The binder, an antibody Fv, covers a mostly helical surface of a DUF1476 domain-containing protein from Rhizobium, where hydrophobic side chains lie among charged ones. All structures here, and every gain, loss or lack of effect, are computed estimates rather than measurements.

Target: MADLGDRKKAMEDQYFQDAERSIKLKSRMDRLLAQWIAGLIGRDDVAGYGAEITDARFKGGGDAGVLSKAISDLQAAGQNVSEQDVSAKMSEFLVEAAGQP

Starting binder: VH: DVQLQESGPSLVKPSQTLSLTCSVTGDSITSRIWSWIRKFPGNRLEYMGYVIDDGTAFYNPSLKSRISITRDTSKNQYYLDLNSVTTEDTATYYCANVQGDYWGQGTLVTVSA VL: DIVLTQSPATLSVTPGNSVSLSCRASQSVSNFFHWYQQKSHESPRLLIKAASKRASGIPSRFSGSGSGTDFTLSINSVETEDFGMYFCQQLHDFTITFGGGTKLEIK

In silico complex, binder last:
């Protein structure tokens, strides 16, 4: 059985050859991530938080910017999370996003 | 057969809003990601932004305070609004899908008093 | 912001000869990388997508290579209709930028 890391790489390889598919996949992942974090930090404006996550992607060089913002916001809200915890969640949401029609 | 056609004014005065329409035929506007690009005098291309299938738009940070890209799925059109234009916004404006397979013919917009 | 540097700015060639155009990215863009041709008074035309895949209808004399930061467009046996501007584009992680262009002109 391929683990989540193997499935993530296979999905990324498929989408790297189609910029439109890559953008859609990453946008869905960011939305799922924003929903999860907004719930943990008590942010009622989920759509507004989603826009902040997207902005971090543009300004922070992609996934790395999103990861950095996610860690910062969770820690500022007192959540005990590691970089590995957040990265694992991002991988889970990427797989979930790829399964959406 | 997918076709894109830009339409809008060819002359806009400084400080006004430049508004352009891209009409798409041969495909549903929700099936692709659509963008605006401009070419300045001197052959420099600048990517302005794009709108994805759920209507979310993404913008070049250098334009973020002035740009809006929206769409109307019932008309199969998407739009560019660029606020507070100056003569430096004089360019040929293109609509295109993000993958770059389909481009409109381009429309020259001159910003002049 | 990812900067694409194209070289040379101008390339003069006699039809029948082969040329290579270079584009260098300031950071890795993997293979999210396209080449476009633009002739006078025309819209850009996609030549190569994903660094190495010819777009539909593009003659086999055009080929692309490279990944990461260093990319090359090769034109084998240049024809008179090939003269014009060539642009590279990166599309890495939602960001999209163009190179400054290479003008291919008759020698």
């Amino acid at each position: 059985m391929a683990d989540l890391g193997d499935r993530k790489k296979a999905m990324e390889d498929q989408y790297f050859q189609d910029a439109e598919r890559s953008i859609k996949l990453k946008s869905r992942m960011d939305r799922l991530l924003a929903q999860w974090i907004a719930g943990l930090i008590g942010r009622d404006d989920v759509a507004g938080y989603g826009a902040e996550i997207t902005d971090a992607r543009f300004k922070g060089g992609g996934d790395a910017g999103v990861l950095s913002k996610a860690i910062s916001d969770l820690q500022a809200a007192g959540q005990n999370v590691s970089e590995q915890d957040v990265s694992a969640k991002m991988s889970e949401f990427l797989v979930e996003a790829a399964g959406q029609p | 057969d997918v076709q894109l056609q830009e339409s809008g004014p060819s002359l806009v005065k400084p400080s006004q809003t430049l508004s352009l329409t891209c009409s798409v035929t041969g495909d549903s506007i929700t099936s692709r990601i659509w963008s605006w690009i401009r070419k300045f005098p001197g052959n420099r291309l600048e990517y302005m932004g794009y709108v994805i299938d759920d209507g979310t738009a993404f913008y070049n940070p250098s334009l973020k305070s002035r740009i809006s890209i929206t769409r109307d799925t019932s008309k199969n059109q998407y739009y560019l609004d660029l606020n507070s234009v100056t003569t430096e916004d004089t360019a040929t404006y293109y609509c295109a899908n993000v993958q770059g397979d389909y481009w409109g013919q381009g429309t020259l917009v001159t910003v002049s008093a | 912001d990812i900067v694409l540097t194209q070289s040379p700015a101008t390339l003069s060639v006699t039809p029948g000869n082969s040329v290579s155009l270079s584009c260098r990215a300031s950071q890795s863009v993997s293979n999210f990388f396209h080449w476009y041709q633009q002739k006078s008074h025309e819209s850009p035309r996609l030549l190569i997508k994903a660094a190495s895949k010819r777009a539909s209808g593009i003659p086999s004399r055009f080929s692309g290579s490279g990944s990461g930061t260093d990319f090359t467009l090769s034109i084998n046996s240049v024809e008179t209709e090939d003269f014009g501007m060539y642009f590279c584009q990166q599309l890495h992680d939602f960001t999209i930028t163009f190179g400054g262009g290479t003008k291919l002109e008759i020698k």

Numbering runs sequentially along each chain. Binder residues are marked heavy or light, and unmarked residues belong to the target. Each mutant is made from, and compared with, the baseline: the best design so far.

Problem. Heavy Tyr50 rests against Ile23, and light Phe32 against Phe16, Ala19 and Ser22. Light Asn31 grazes the target, while light Ser30 stays clear. What does heavy Y50R + light S30M + light N31S + light F32D do?

Solution. Predicted binding is greatly reduced, and the baseline stays. No reliable complex emerges. Replacing aromatic contacts with charges is a plausible cause.

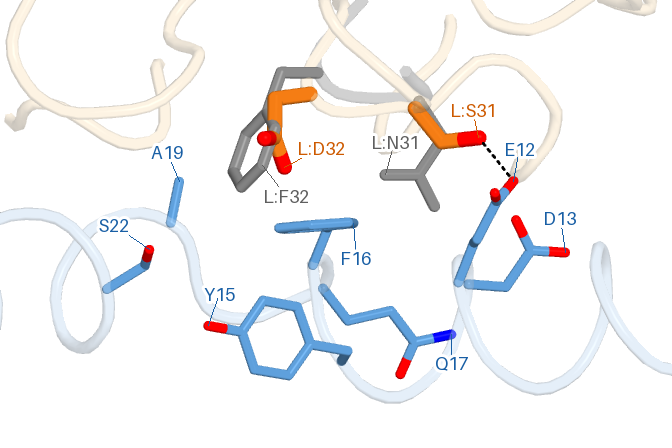
Light F32D and N31S near Phe16, Ala19 and Ser22, with old side chains gray, new ones orange and target residues blue. Only one of the repeated predictions is pictured each time, with dashes for its possible hydrogen bonds; the text follows the consensus of the predictions, so the two can differ.

Problem. Heavy Gln99 hydrogen-bonds to Ala19 and Glu20. Light Phe94 lies among Ile23, Lys26, Ser27, Arg57 and Phe58. How does heavy Q99D + light F94L fare?

Solution. It is a better predicted binder and becomes the baseline. Light Leu94 keeps the same partners, and heavy Pro61 now reaches Phe58. Heavy Asp99 loses the hydrogen bonds and sits near the like-charged Glu20, so a better-fitting leucine is the likelier, though unproven, explanation.

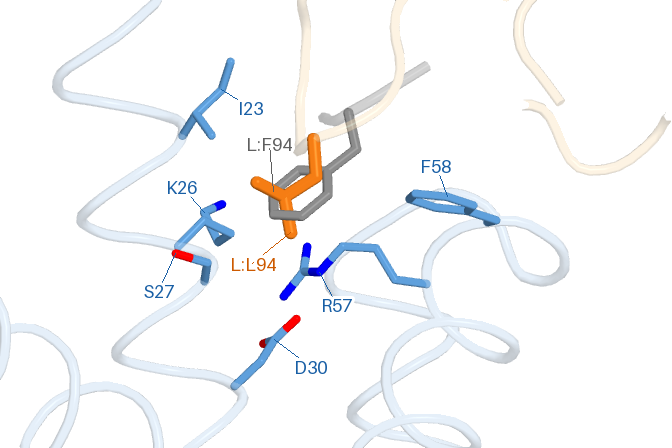
Light F94L with Ile23, Lys26, Arg57 and Phe58.

Problem. Light Asp93 forms salt bridges with Lys26 and Arg57, but also lies near Asp63. Heavy Tyr59 brushes Phe58. What follows from heavy Y59A + light D93K?

Solution. The modelled interaction gets much weaker, with no dependable placement of the binder. The lysine probably meets repulsion from Lys26 and Arg57.

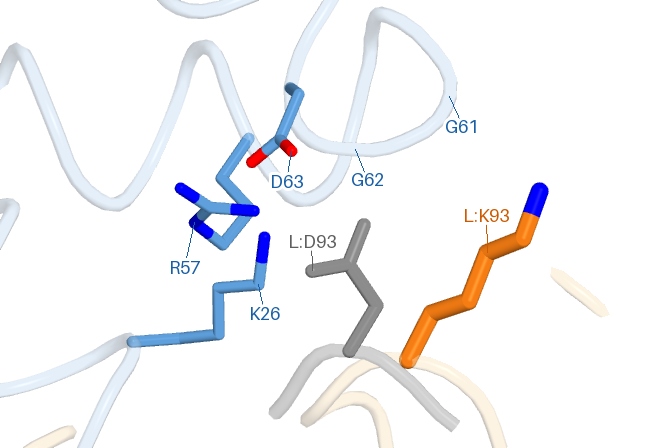
Light D93K beside Lys26, Arg57 and Asp63.

Problem. Heavy Asp54 pairs with Arg31, and light Lys53 touches Phe16. Heavy Arg32 skims Glu20, as light Asn31 does Tyr15. What about heavy R32K + heavy D54Q + light N31I + light K53I?

Solution. This is a far poorer predicted binder. The new isoleucines reach Phe16 and Gln17, but salt bridges disappear from heavy Gln54 to Arg31, heavy Asp53 to Lys24 and heavy Lys64 to Asp55. That lost charge pairing may dominate.

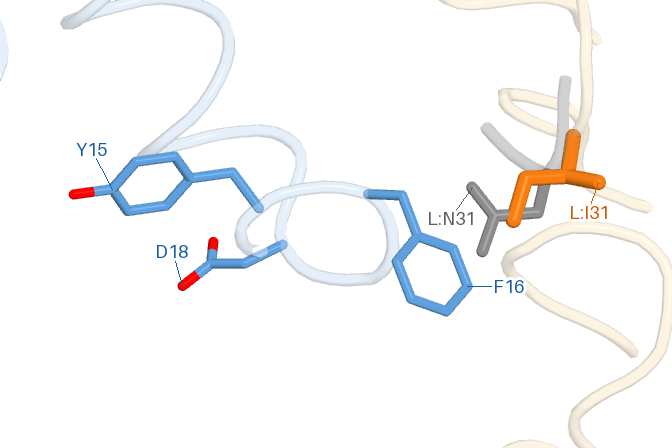
Light N31I near Tyr15 and Phe16.

Problem. Light Phe32 now contacts Ser22, and light Asp93 bridges Lys26 and Arg57. What is the effect of light F32D + light D93R?

Solution. The pair is predicted to be strongly deleterious, and the binding arrangement becomes uncertain. Both changes echo earlier mutants, so removing the ring and reversing the charge each remain suspect.

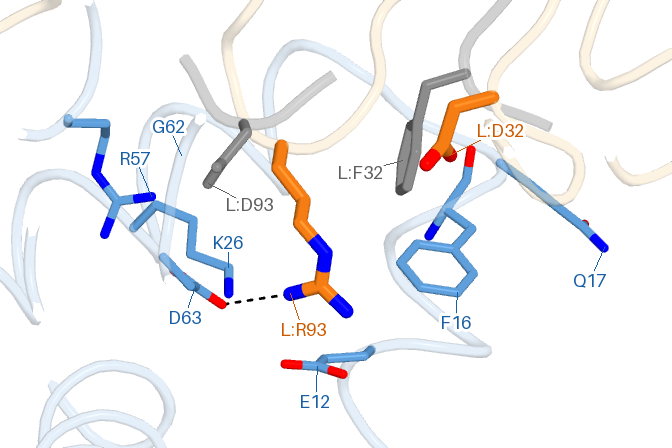
Light D93R and F32D with Phe16, Lys26 and Arg57.

Problem. Heavy Tyr50 leans on Ile23, while light Asp93 holds its salt bridges. How does heavy Y50A + light D93V compare?

Solution. Predicted binding is reduced. Light Val93 touches Ser22, Ile23 and Lys26 but cannot form salt bridges, and heavy Ala50 falls short of the target. Either loss could be responsible.

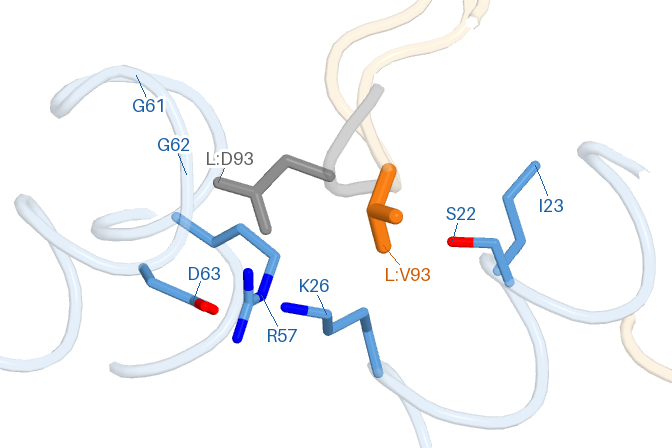
Light D93V among Ser22, Ile23, Lys26 and Arg57.

Problem. Heavy Ile33 nestles against Glu20, Ile23 and Lys24, and heavy Arg32 skims Glu20. Light Lys53 touches Phe16, while light Ala50 has no steady partner. What does heavy R32K + heavy I33R + light A50V + light K53V bring?

Solution. The modelled interaction gets far weaker, leaving no trustworthy structure. A long, charged arginine may not fit the isoleucine's place beside Lys24, though the other changes could contribute.

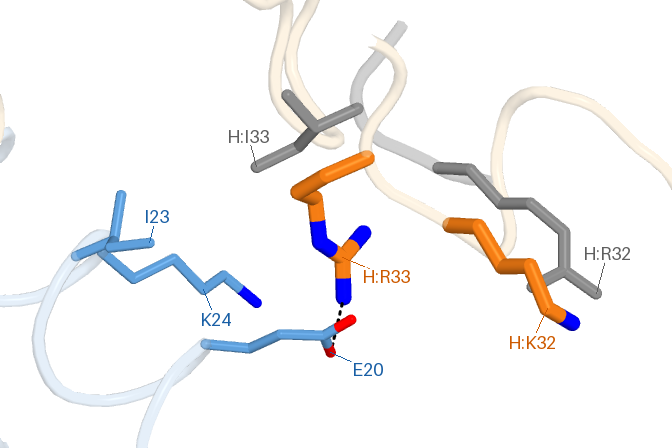
Heavy I33R and R32K near Glu20, Ile23 and Lys24.

Problem. Light Leu94 occupies the site between Ile23 and Phe58, and heavy Tyr59 brushes Phe58. What happens with heavy Y59K + light L94Y?

Solution. The mutant is a poorer predicted binder. Light Tyr94 hydrogen-bonds to Ser22 but leaves Ser27, and heavy Lys59 makes no lasting contact. The ring may suit this site less well than leucine, despite the added bonding.

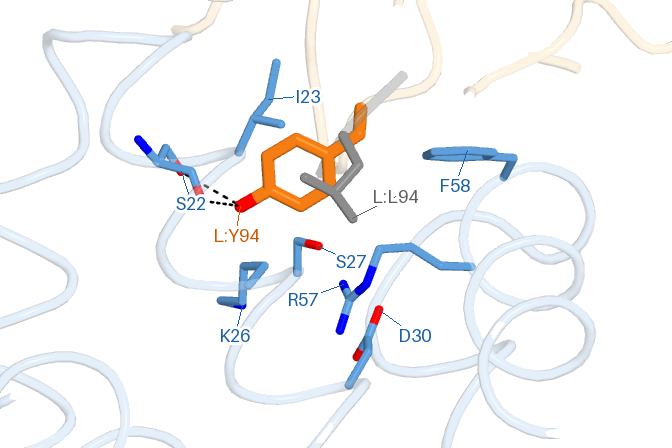
Light L94Y with Ser22, Ile23, Ser27 and Phe58.

Problem. Heavy Ser31 grazes Glu20, light Asn31 grazes Tyr15, light Ser30 is free, and light Thr95 meets Phe58. How does heavy S31R + light S30G + light N31R + light T95R perform?

Solution. Predicted binding is improved, and all these changes enter the baseline. Light Arg31 reaches Phe16, and light Arg95 keeps the Phe58 contact. Arginine can lie favorably against aromatic rings, but no single change can be credited.

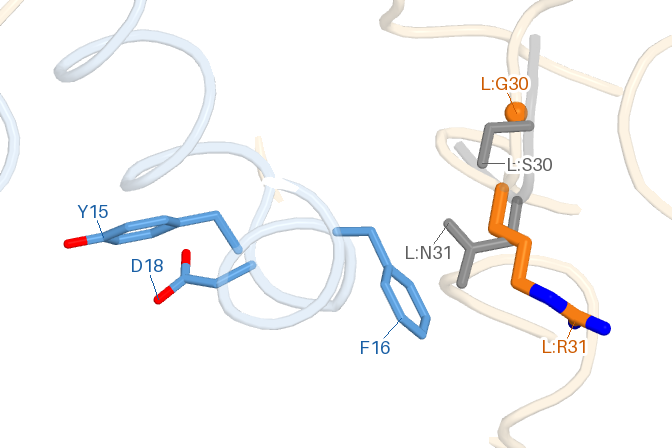
Light N31R and S30G near Tyr15, Phe16 and Asp18.

Problem. Heavy Ile33 still contacts Glu20, Ile23 and Lys24, with heavy Tyr59 at the edge of Phe58. What comes of heavy I33T + heavy Y59Q?

Solution. The modelled interaction gets weaker. Heavy Thr33 adds a hydrogen bond to Glu20 but gives up the nonpolar contacts, and heavy Gln59 loses touch with the target. The polar bond seems poor compensation.

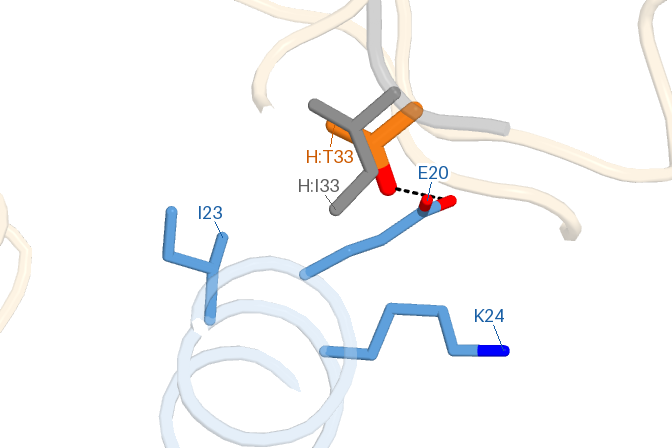
Heavy I33T beside Glu20, Ile23 and Lys24.

Problem. Heavy Ile33 and light Leu94 both touch Ile23, while heavy Arg32 and heavy Tyr59 make only glancing contacts. What about heavy R32K + heavy I33N + heavy Y59A + light L94A?

Solution. Predicted binding is sharply reduced. Light Ala94 retains only Ile23, and heavy Asn33 only Glu20. Stripping hydrophobic surface from both positions probably leaves the interface underfilled.

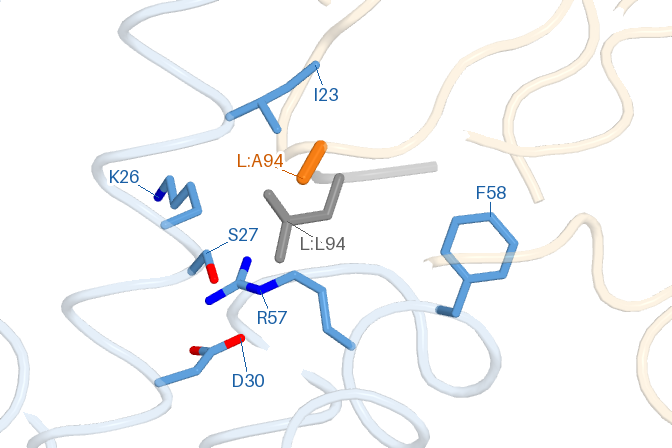
Light L94A with Ile23, Lys26, Arg57 and Phe58.

Problem. Light Ala50 lies just within reach of Gln17, and heavy Ile33 spans Glu20, Ile23 and Lys24. What does heavy I33V + light A50S do?

Solution. It is predicted to be roughly neutral, so the baseline stands. Heavy Val33 loses Ile23 but keeps Glu20 and Lys24, and light Ser50 remains marginal. Unlike threonine, which is similar in shape, valine is nonpolar, and that appears to be enough.

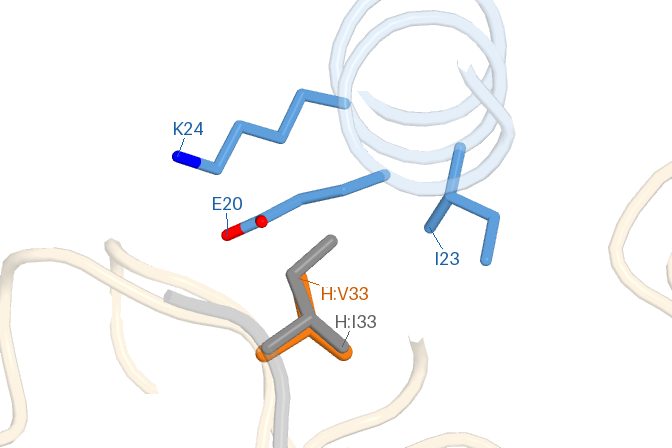
Heavy I33V near Glu20, Ile23 and Lys24.

Problem. Light Phe32 contacts Phe16 and Ser22, and light Leu94 reaches from Ile23 to Phe58. Heavy Arg31 and light Ala50 are peripheral. How does heavy R31T + light F32P + light A50H + light L94N fare?

Solution. A much poorer predicted binder results. Light His50 hydrogen-bonds to the backbone of Gln17 and Asp18, but light Pro32 loses contact and light Asn94 lets go of Ser27 and Phe58. The hydrophobic losses likely outweigh the new bonds.

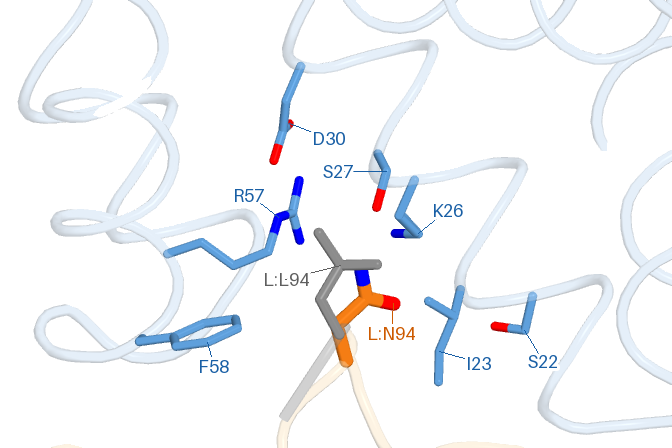
Light L94N among Ile23, Lys26, Ser27 and Phe58.

Problem. Heavy Ile52 sits loosely by Ile23, Ser27 and Arg31, while light Leu94 touches Ile23, Lys26, Ser27, Arg57 and Phe58. What follows from heavy I52T + light L94W?

Solution. The combination is predicted to be deleterious. Heavy Thr52 stays marginal, light Trp94 misses Ser27 and Phe58, and light Asp93 loses its salt bridge to Lys26. Tryptophan may be too bulky to seat properly.

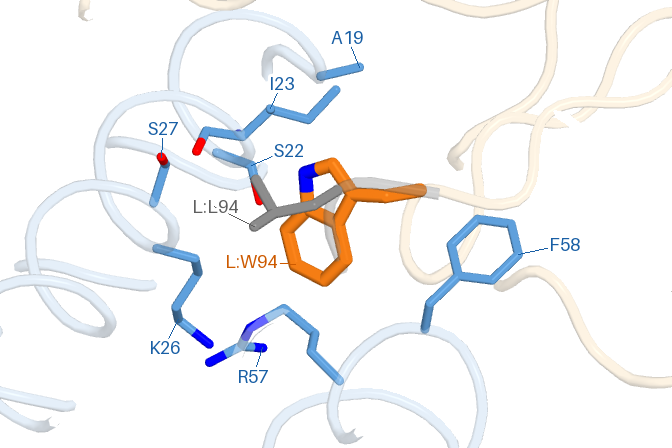
Light L94W with Ile23, Lys26, Arg57 and Phe58.

Problem. Heavy Arg31 skims Glu20, and light Arg31 lies against Phe16. What is the effect of heavy R31G + light R31I?

Solution. Predicted binding is essentially unchanged, and the baseline is kept. Heavy Gly31 hydrogen-bonds to Lys24 through its backbone, and light Ile31 still touches Phe16. Neither arginine seems essential.

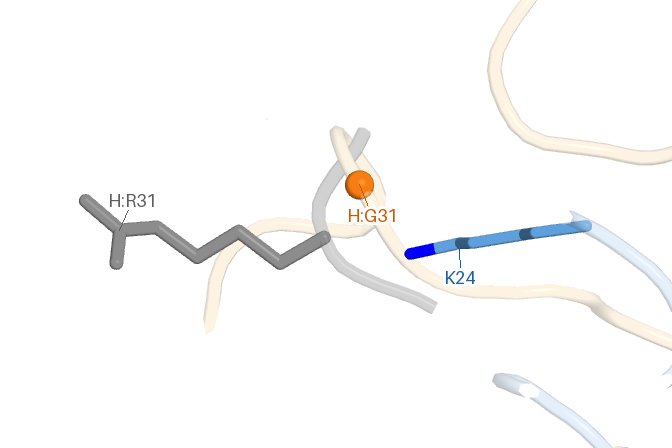
Heavy R31G beside Lys24.

Problem. Heavy Ile33 sits against Glu20, Ile23 and Lys24, and light Ala50 brushes Gln17. How does heavy I33K + light A50L compare?

Solution. The modelled interaction gets much weaker. Heavy Lys33 keeps those partners and adds a salt bridge to Glu20, while light Leu50 touches Asp18. However, heavy Asp53 loses its close contact with Lys24 and its salt bridge to Arg28, suggesting that the new side chains disturb the surrounding fit.

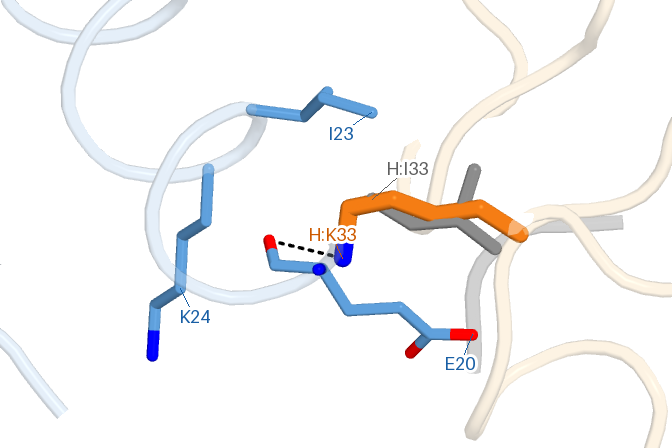
Heavy I33K with Glu20, Ile23 and Lys24.

Problem. Heavy Ile52 only grazes Ile23, Ser27 and Arg31, and heavy Phe58 rests on Ser27 and Thr54. What happens with heavy I52L + heavy F58I?

Solution. The changes are predicted to be beneficial and are carried forward. Heavy Leu52 settles against Ile23, and heavy Ile58 against the target's Phe58. Together they probably match these hydrophobic side chains more closely.

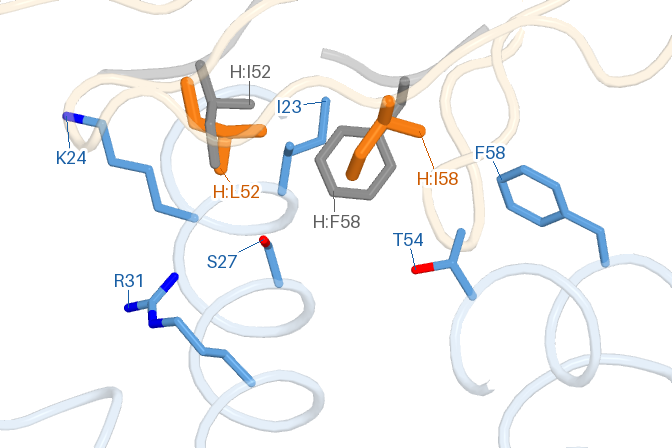
Heavy F58I and I52L near Ile23, Ser27, Thr54 and Phe58.

This mutant is the best overall, a far better predicted binder than the start, with a confidently modelled interface. It carries heavy S31R + I52L + F58I + Q99D and light S30G + N31R + F94L + T95R.

Final binder: VH: DVQLQESGPSLVKPSQTLSLTCSVTGDSITRRIWSWIRKFPGNRLEYMGYVLDDGTAIYNPSLKSRISITRDTSKNQYYLDLNSVTTEDTATYYCANVDGDYWGQGTLVTVSA VL: DIVLTQSPATLSVTPGNSVSLSCRASQSVGRFFHWYQQKSHESPRLLIKAASKRASGIPSRFSGSGSGTDFTLSINSVETEDFGMYFCQQLHDLRITFGGGTKLEIK

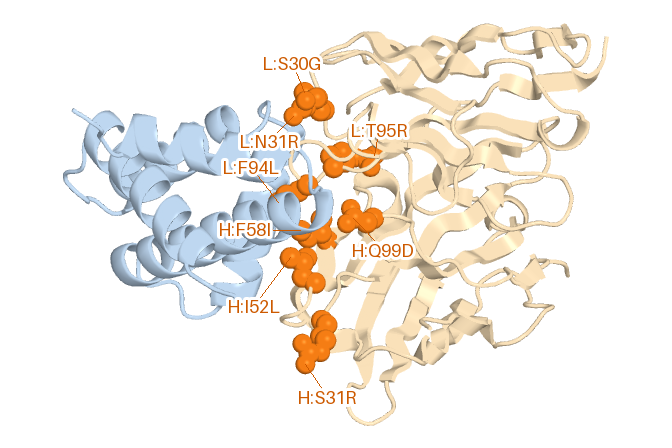
The final complex, with the target pale blue, the binder pale orange and side chains that differ from the start as orange spheres.

The predictions favor covering Ile23 and Phe58 with medium-sized aliphatic side chains: leucine at light 94 and heavy 52, and isoleucine at heavy 58. Heavy 33 suits isoleucine or valine against Glu20 and Lys24. The favored designs also keep heavy Tyr50 on Ile23 and light Phe32 on Phe16, Ala19 and Ser22.

Around this core, the models favor acidic partners for the target's basic residues: heavy Asp53 for Lys24 and Arg28, heavy Asp54 for Arg31, and light Asp93 for Arg57. Position 31 in both chains appears tolerant.

Although no change was tested alone, the predictions argue against a positive charge at light 93, polar or charged residues at heavy 33, and tiny, polar or bulky aromatic residues at light 94. Extra hydrogen bonds do not appear to repay a loss of hydrophobic fit.